Target, pyridoxamine 5'-phosphate oxidase from Anaerosporobacter (possibly one domain of it): MGQNCERTLTPDEIIWVLDRTNICRLGVAEDNQPFVLPMFYTYCANPDQITFRLLSRTNGLKMRCISVNGLVCIEVDIPVNGGFASVIGFGNAIIRCIGVDDCYNRRDEIEVCVFDITGRFYPSCL

Starting minibinder, 67 residues: LSDLSIPTDELLTRMIAEAELALAYYESEGEDSNEEYRRAAKEMYAITLRKAERLRRERERVRRAAQ

Structure prediction before any mutation:
Amino acid sequence: MGQNCERTLTPDEIIWVLDRTNICRLGVAEDNQPFVLPMFYTYCANPDQITFRLLSRTNGLKMRCISVNGLVCIEVDIPVNGGFASVIGFGNAIIRCIGVDDCYNRRDEIEVCVFDITGRFYPSCL
Amino acid sequence: LSDLSIPTDELLTRMIAEAELALAYYESEGEDSNEEYRRAAKEMYAITLRKAERLRRERERVRRAAQ
């Protein structure tokens, strides 16, 4: 009878969500203190592996956190008809320096290799 | 086939506009002299742009079919 129920997304629906935005929330931690940072992303999905790629022009809080503890979370969500869809991935982050500029400021890539990913649909009936 | 659908084109329009601006910025060498970073950033936004444009065309086809 109810058509507007919270549910788990299929693997194909997870990919569908990831394709429809370019902004994620990257979750990092330092000494059990969580931090959440908005980041632009791309991703690759190979058999049994999803990998996120983020670019960074600064050497700040997120870089310090990841250097000490590579366990991170990525959250993506979008509005959909009837509610919203959310994807949460847990993974290991690796920072790779991809060069320095003329002033020797670092330019970094953050690669997140996902080991667990789930998605949920949440209805808007509040 | 999916039960999921987007209520408006706003997300796709924003993604396209942001990607176009970013690609123009990095094509002109912008503020960043690091060639590897510029190449990586251009790749990121090119992937985003192609994907968003494809998805917008798919949504437009569905909308026309429903008329």

The binder's N-terminal loop and first helix lay against the target's helical face at Trp16 and Arg20 and its Ile78–Asn81 segment. The second helix crossed the target's strand residues Thr42, Leu55 and Ile98, while acidic binder residues between the helices met Arg57 and Arg107. All structures and effects described here were computed, and none was measured experimentally.

## Variant 1: position 11

L11Q was predicted to destabilize the complex greatly. Leu11, in the binder's first helix, had rested on the target's Ile78 and Pro79, and with glutamine no reliable binding mode emerged. A polar amide probably suited this nonpolar patch poorly.

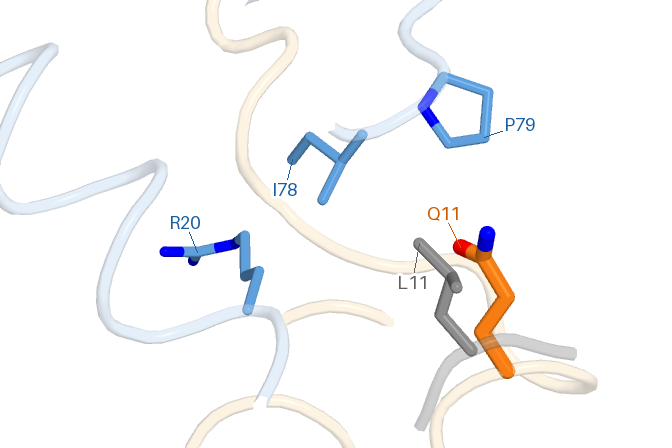
L11Q overlaid on the parent pose near Arg20, Ile78 and Pro79, with the old side chain gray, the new one orange and target residues blue. The close-ups each come from a single predicted structure, whose polar contacts are dashed; the discussion ignores those that don't recur across predictions.

## Variant 2: positions 4, 34 and 55

L4S/N34I/L55W came out far behind in the prediction. The binder's Leu4 had touched target Glu13 and Trp16, its Asn34 had met Gly99 and Arg107, and its Leu55 had lain against Asp19 and Arg20. The variant could not be placed reliably, and no single change could be blamed.

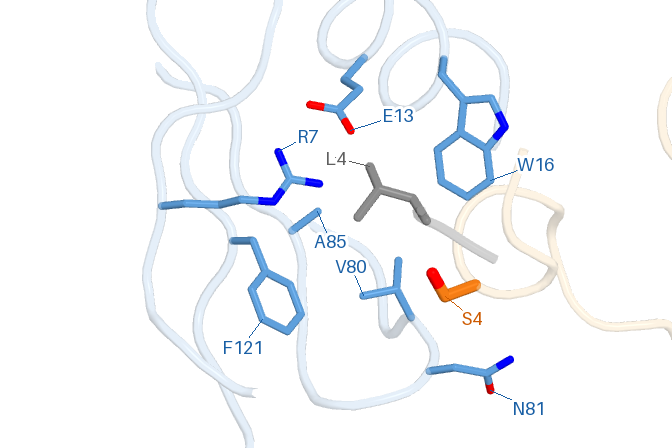
L4S overlaid on the parent pose near Glu13, Trp16 and Val80.

## Variant 3: position 37

The predicted effect of Y37V was strongly positive, and it entered the parent sequence. Tyr37, in the second helix, had pressed against target Leu55, Arg57 and Arg107, whereas valine only grazed that region. The binder repositioned, gaining contacts from Ile6 to target Asn81 and from Glu10 to Pro79. The bulky ring may have obstructed a better overall fit.

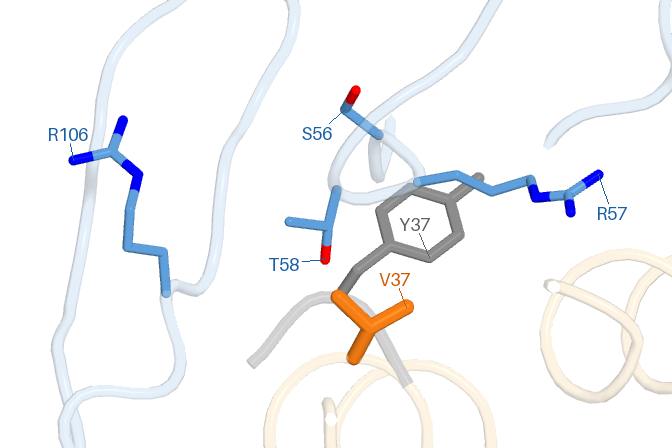
Y37V near Ser56, Arg57 and Thr58, with the old binder overlaid on the new pose.

## Variant 4: position 15

M15Y came out behind in the prediction. Met15, in the first helix, had leaned on target Arg20, which tyrosine scarcely reached. The newly gained contacts with target Asn81 and Pro79 disappeared, suggesting that the ring did not fit this arrangement.

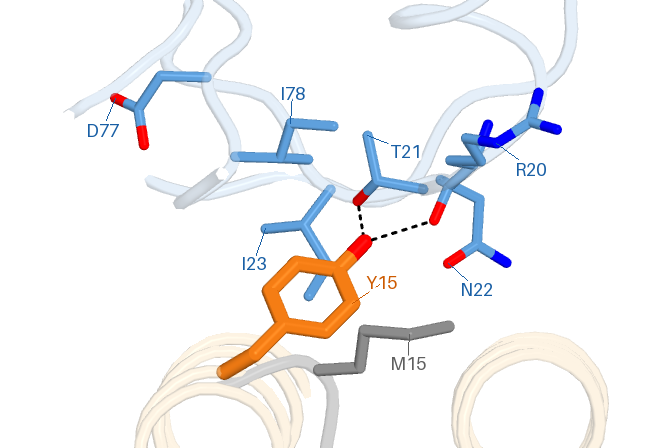
M15Y near Arg20, Thr21 and Ile78.

## Variant 5: positions 5, 7 and 25

S5Y/P7R/Y25W was predicted to stabilize the complex and became the parent sequence. In the binder's N-terminal loop, Tyr5 kept serine's backbone hydrogen bond to target Asn81, and Arg7 traded proline's contacts with Pro79–Asn81 for a backbone hydrogen bond to Asn81. In the first helix, Trp25 covered target Phe40, Leu55 and Arg57, where tyrosine had met Leu37 and Arg57. As the binder moved, its Met15 reached target Ile78 and its Glu18 bonded to Thr21. The changes shared the credit.

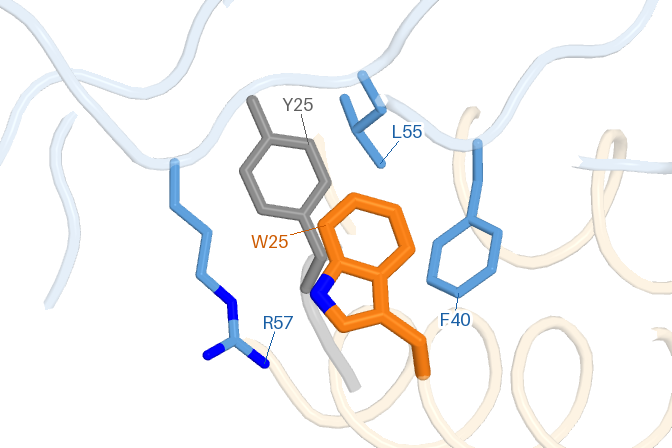
Y25W beside Phe40, Leu55 and Arg57, with the old binder overlaid on the new pose.

## Variant 6: positions 18, 29 and 58

For E18D/E29D/E58Q, the predicted effect was strongly negative. The binder's Asp18 paired with target Arg25 but lacked glutamate's hydrogen bonds to Thr21 and Asn22. Asp29 kept a salt bridge to target Arg57 but lost that to Arg107, and neutral Gln58 gave up the bridge to Arg20. Reduced reach and lost charge may both have mattered.

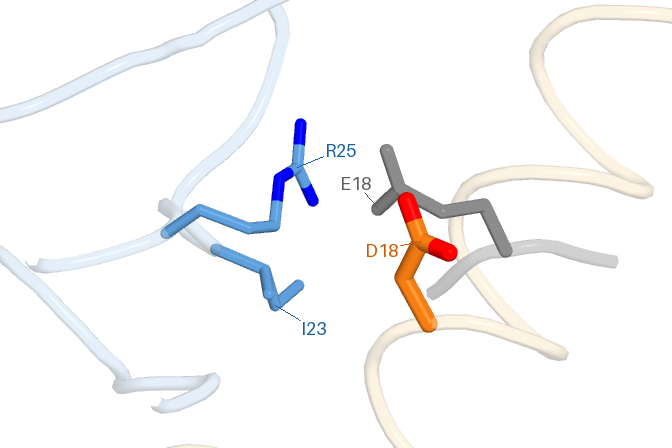
E18D beside Ile23 and Arg25, with the old binder overlaid on the new pose.

## Variant 7: positions 6, 11 and 25

I6W/L11Q/W25F fell far behind in the prediction, with no dependable placement. The binder's Ile6 had touched target Trp16 and Val80, its Leu11 had met Pro79 and Val80, and its Trp25 had covered Phe40, Leu55 and Arg57. Given its earlier result alone, L11Q may have sufficed to cause the loss.

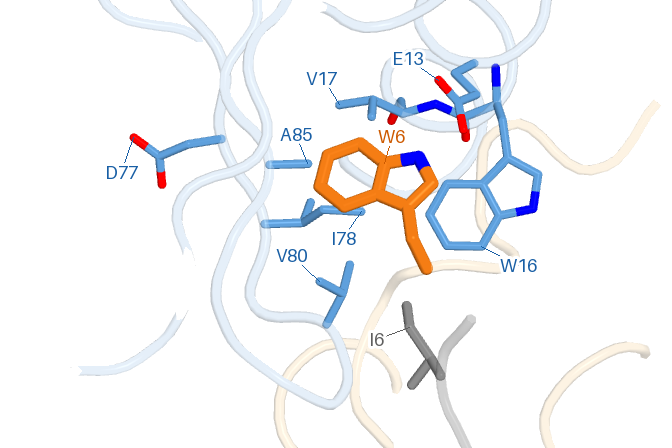
I6W overlaid on the parent pose near Trp16, Ile78 and Val80.

## Variant 8: position 15

On the current parent sequence, M15Y was predicted to destabilize the complex severely. Met15 had been resting on target Ile78, and with tyrosine the binder found no convincing orientation. Perhaps the rigid ring could not adapt as methionine had.

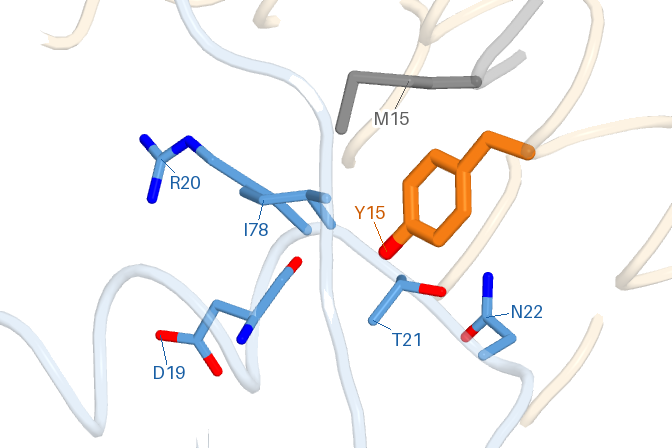
M15Y overlaid on the parent pose near Arg20 and Ile78.

## Variant 9: positions 3, 14 and 18

D3T/R14Y/E18K had a large negative predicted effect. The binder's Thr3 stayed peripheral like aspartate, and Tyr14 added a hydrogen bond to target Asp77 where arginine had only brushed Pro79. Lys18, however, lost glutamate's bonds to target Thr21 and Asn22. Reversing that charge was a plausible cause, though it was not tested alone.

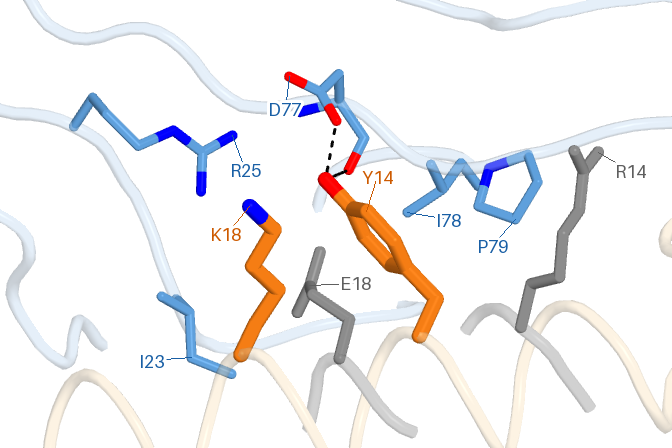
E18K and R14Y near Ile23, Arg25, Asp77 and Pro79, with the old binder overlaid on the new pose.

## Variant 10: position 3

The prediction put D3Y behind. The binder's Asp3 had hardly touched target Arg7, whereas Tyr3 made a backbone hydrogen bond to Asn81. But the binder slid, separating its Met15 from target Ile78 and its Glu18 from Thr21, which apparently outweighed the gain.

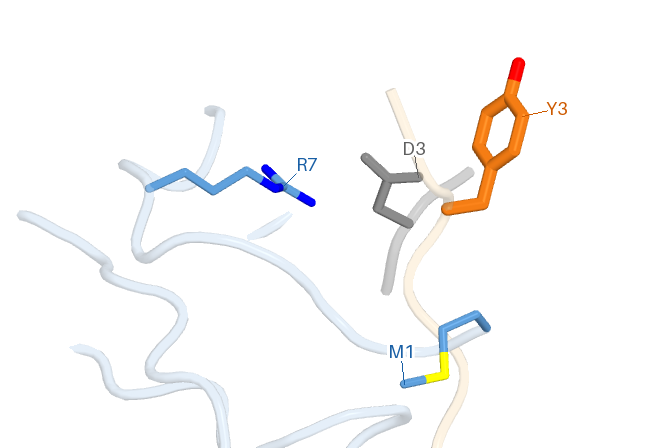
D3Y near the target's Met1 and Arg7.

## Variant 11: position 28

S28W left the predicted stability essentially unchanged and was not kept. Serine and tryptophan at this first-helix position both merely skimmed target Arg57, so the larger side chain found little to bury.

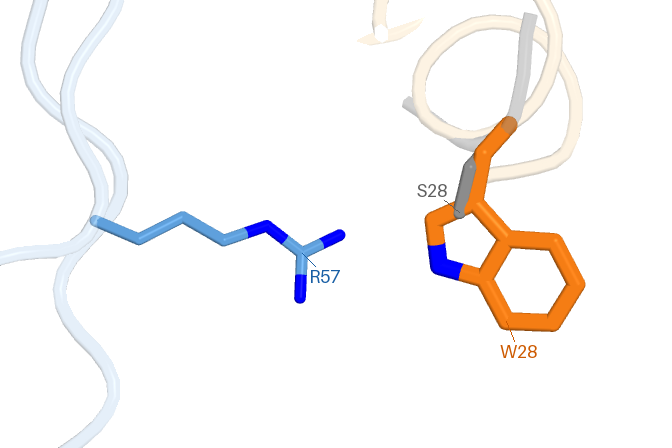
S28W near Arg57.

## Variant 12: position 3

D3E came out far behind in the prediction. Like tyrosine, Glu3 formed a backbone hydrogen bond to target Asn81, while the displaced binder lost the same Ile78 and Thr21 contacts. The contacts did not explain why so conservative a change cost more.

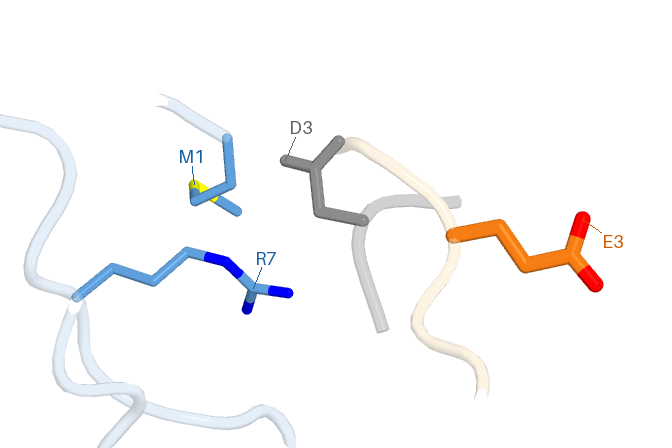
D3E near the target's Met1 and Arg7.

## Variant 13: position 51

K51L was predicted to destabilize the complex. Lys51, in the second helix, had hydrogen-bonded to target Asn22 and the backbone of Leu18 and Thr21. Leucine touched Arg20 and Thr21 but had no side-chain donor, and the binder moved. This end of the target's helix seemed to need the lysine's amino group.

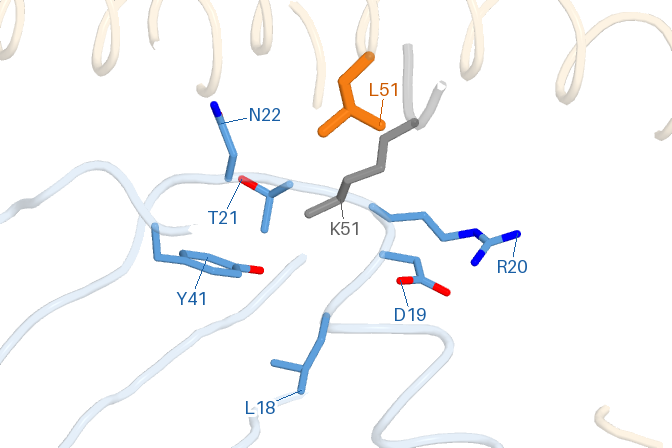
K51L beside Leu18, Arg20, Thr21 and Asn22.

## Variant 14: positions 7 and 44

The predicted effect of R7H/M44D was strongly negative. The binder's His7 touched target Val80 in place of arginine's backbone bond to Asn81. Met44, in the second helix, had spanned target Thr42 and Arg53–Leu55, but aspartate met only Phe40. A short, charged side chain probably suited that strand surface poorly, although its effect was not isolated.

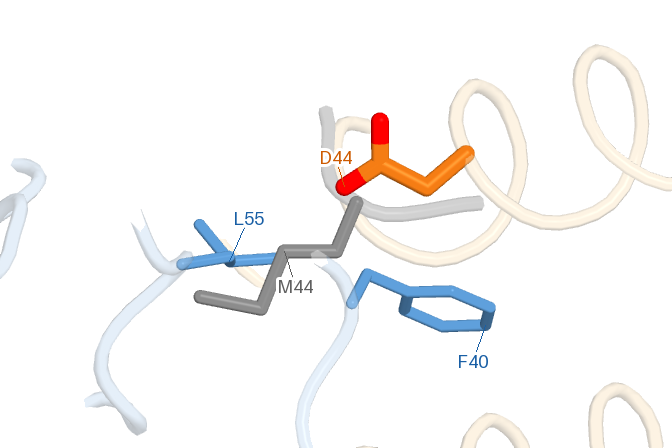
M44D near Phe40 and Leu55, with the old binder overlaid on the new pose.

## Variant 15: positions 25 and 32

W25F/D32S came out ahead in the prediction, and both changes were carried forward. Of tryptophan's target partners, Phe25 kept only Phe40. In the binder's interhelical loop, Ser32 exchanged aspartate's salt bridge with target Arg107 for a hydrogen bond to Asn105, which the binder's Ser33 and Asn34 now also engaged. Together, the smaller residues may have let the loop settle.

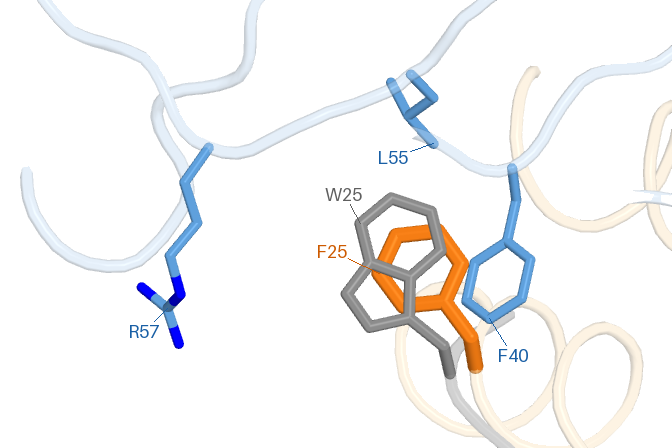
W25F near Phe40, Leu55 and Arg57.

## Variant 16: position 29

E29Q was predicted to destabilize the complex markedly. Glu29, late in the first helix, had formed a salt bridge with target Arg107. Glutamine touched Leu55 instead, and the loop's contacts with target Asn105 vanished. Because the two side chains are similar in size, charge was the likely anchor.

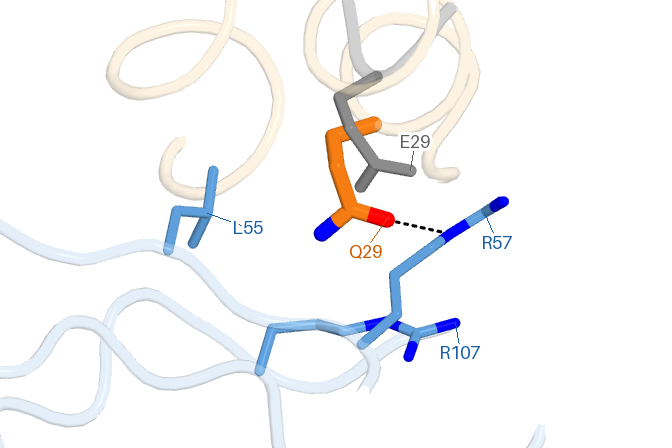
E29Q near Leu55, Arg57 and Arg107.

## Variant 17: position 15

M15Y had a positive predicted effect and joined the parent sequence. Tyr15 kept methionine's contacts with target Arg20 and Ile78, reached Pro79 and hydrogen-bonded to its backbone. Only W25F/D32S separated this background from that of variant 8, so those changes presumably positioned the helix to accommodate the ring.

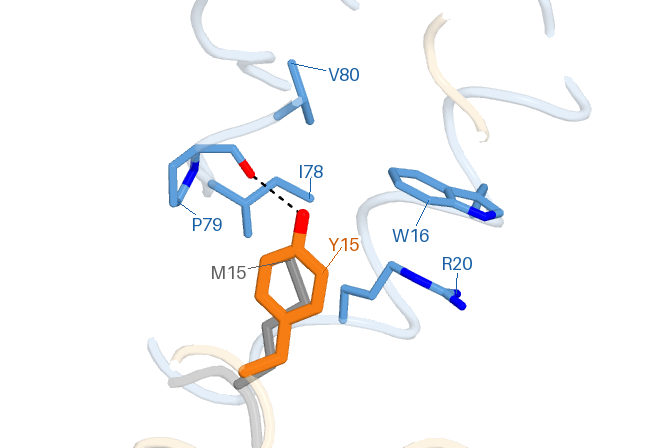
M15Y beside Arg20, Ile78 and Pro79.

## Variant 18: positions 3 and 47

D3V/I47S came out about level in the prediction and was not adopted. The binder's Val3 touched target Gln3, where aspartate had grazed Asn81. In the second helix, Ser47 retained isoleucine's contact with target Thr42, consistent with little need for bulk there.

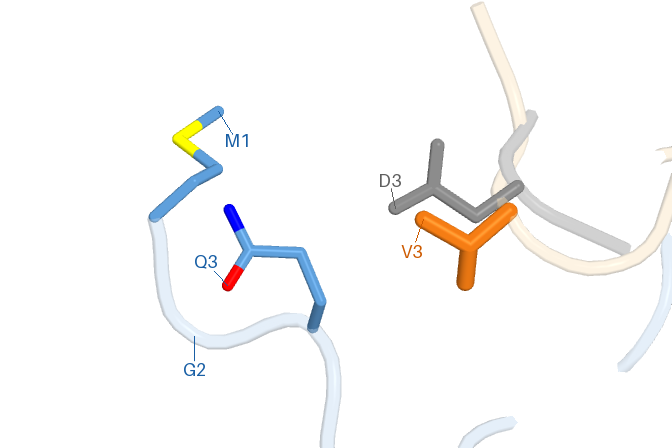
D3V near the target's Met1, Gly2 and Gln3.

## The resulting interface

The best design was variant 17, carrying S5Y/P7R/M15Y/Y25F/D32S/Y37V. It came out far ahead of the start in the prediction, with a confidently modelled interface.

Final sequence: LSDLYIRTDELLTRYIAEAELALAFYESEGESSNEEVRRAAKEMYAITLRKAERLRRERERVRRAAQ

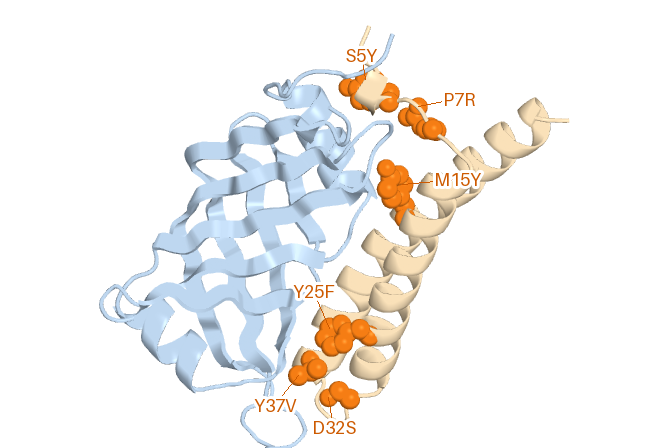
The final complex, with the target pale blue, the binder pale orange and side chains differing from the start as orange spheres.

The predictions favored nonpolar binder side chains on the target's hydrophobic patches: Leu11 at Pro79 and Val80, Phe25 at Phe40, and Met44 across Thr42 and Arg53–Leu55, although only Leu11 was tested alone. Binder position 37 did better with compact valine than with tyrosine. Tyr15, at the target's Ile78 and Pro79, helped only once W25F/D32S was present.

Among polar contacts, the predictions favored an acidic Glu29 opposite target Arg107 and the donor Lys51 at Leu18, Thr21 and Asn22. Combined changes also supported Glu18 at target Thr21 and Asn22, and Ser32 at Asn105. They argued against making binder position 11 polar, neutralizing positions 29 or 51, or lengthening Asp3 to glutamate or tyrosine, which added a contact at the edge but displaced the first helix.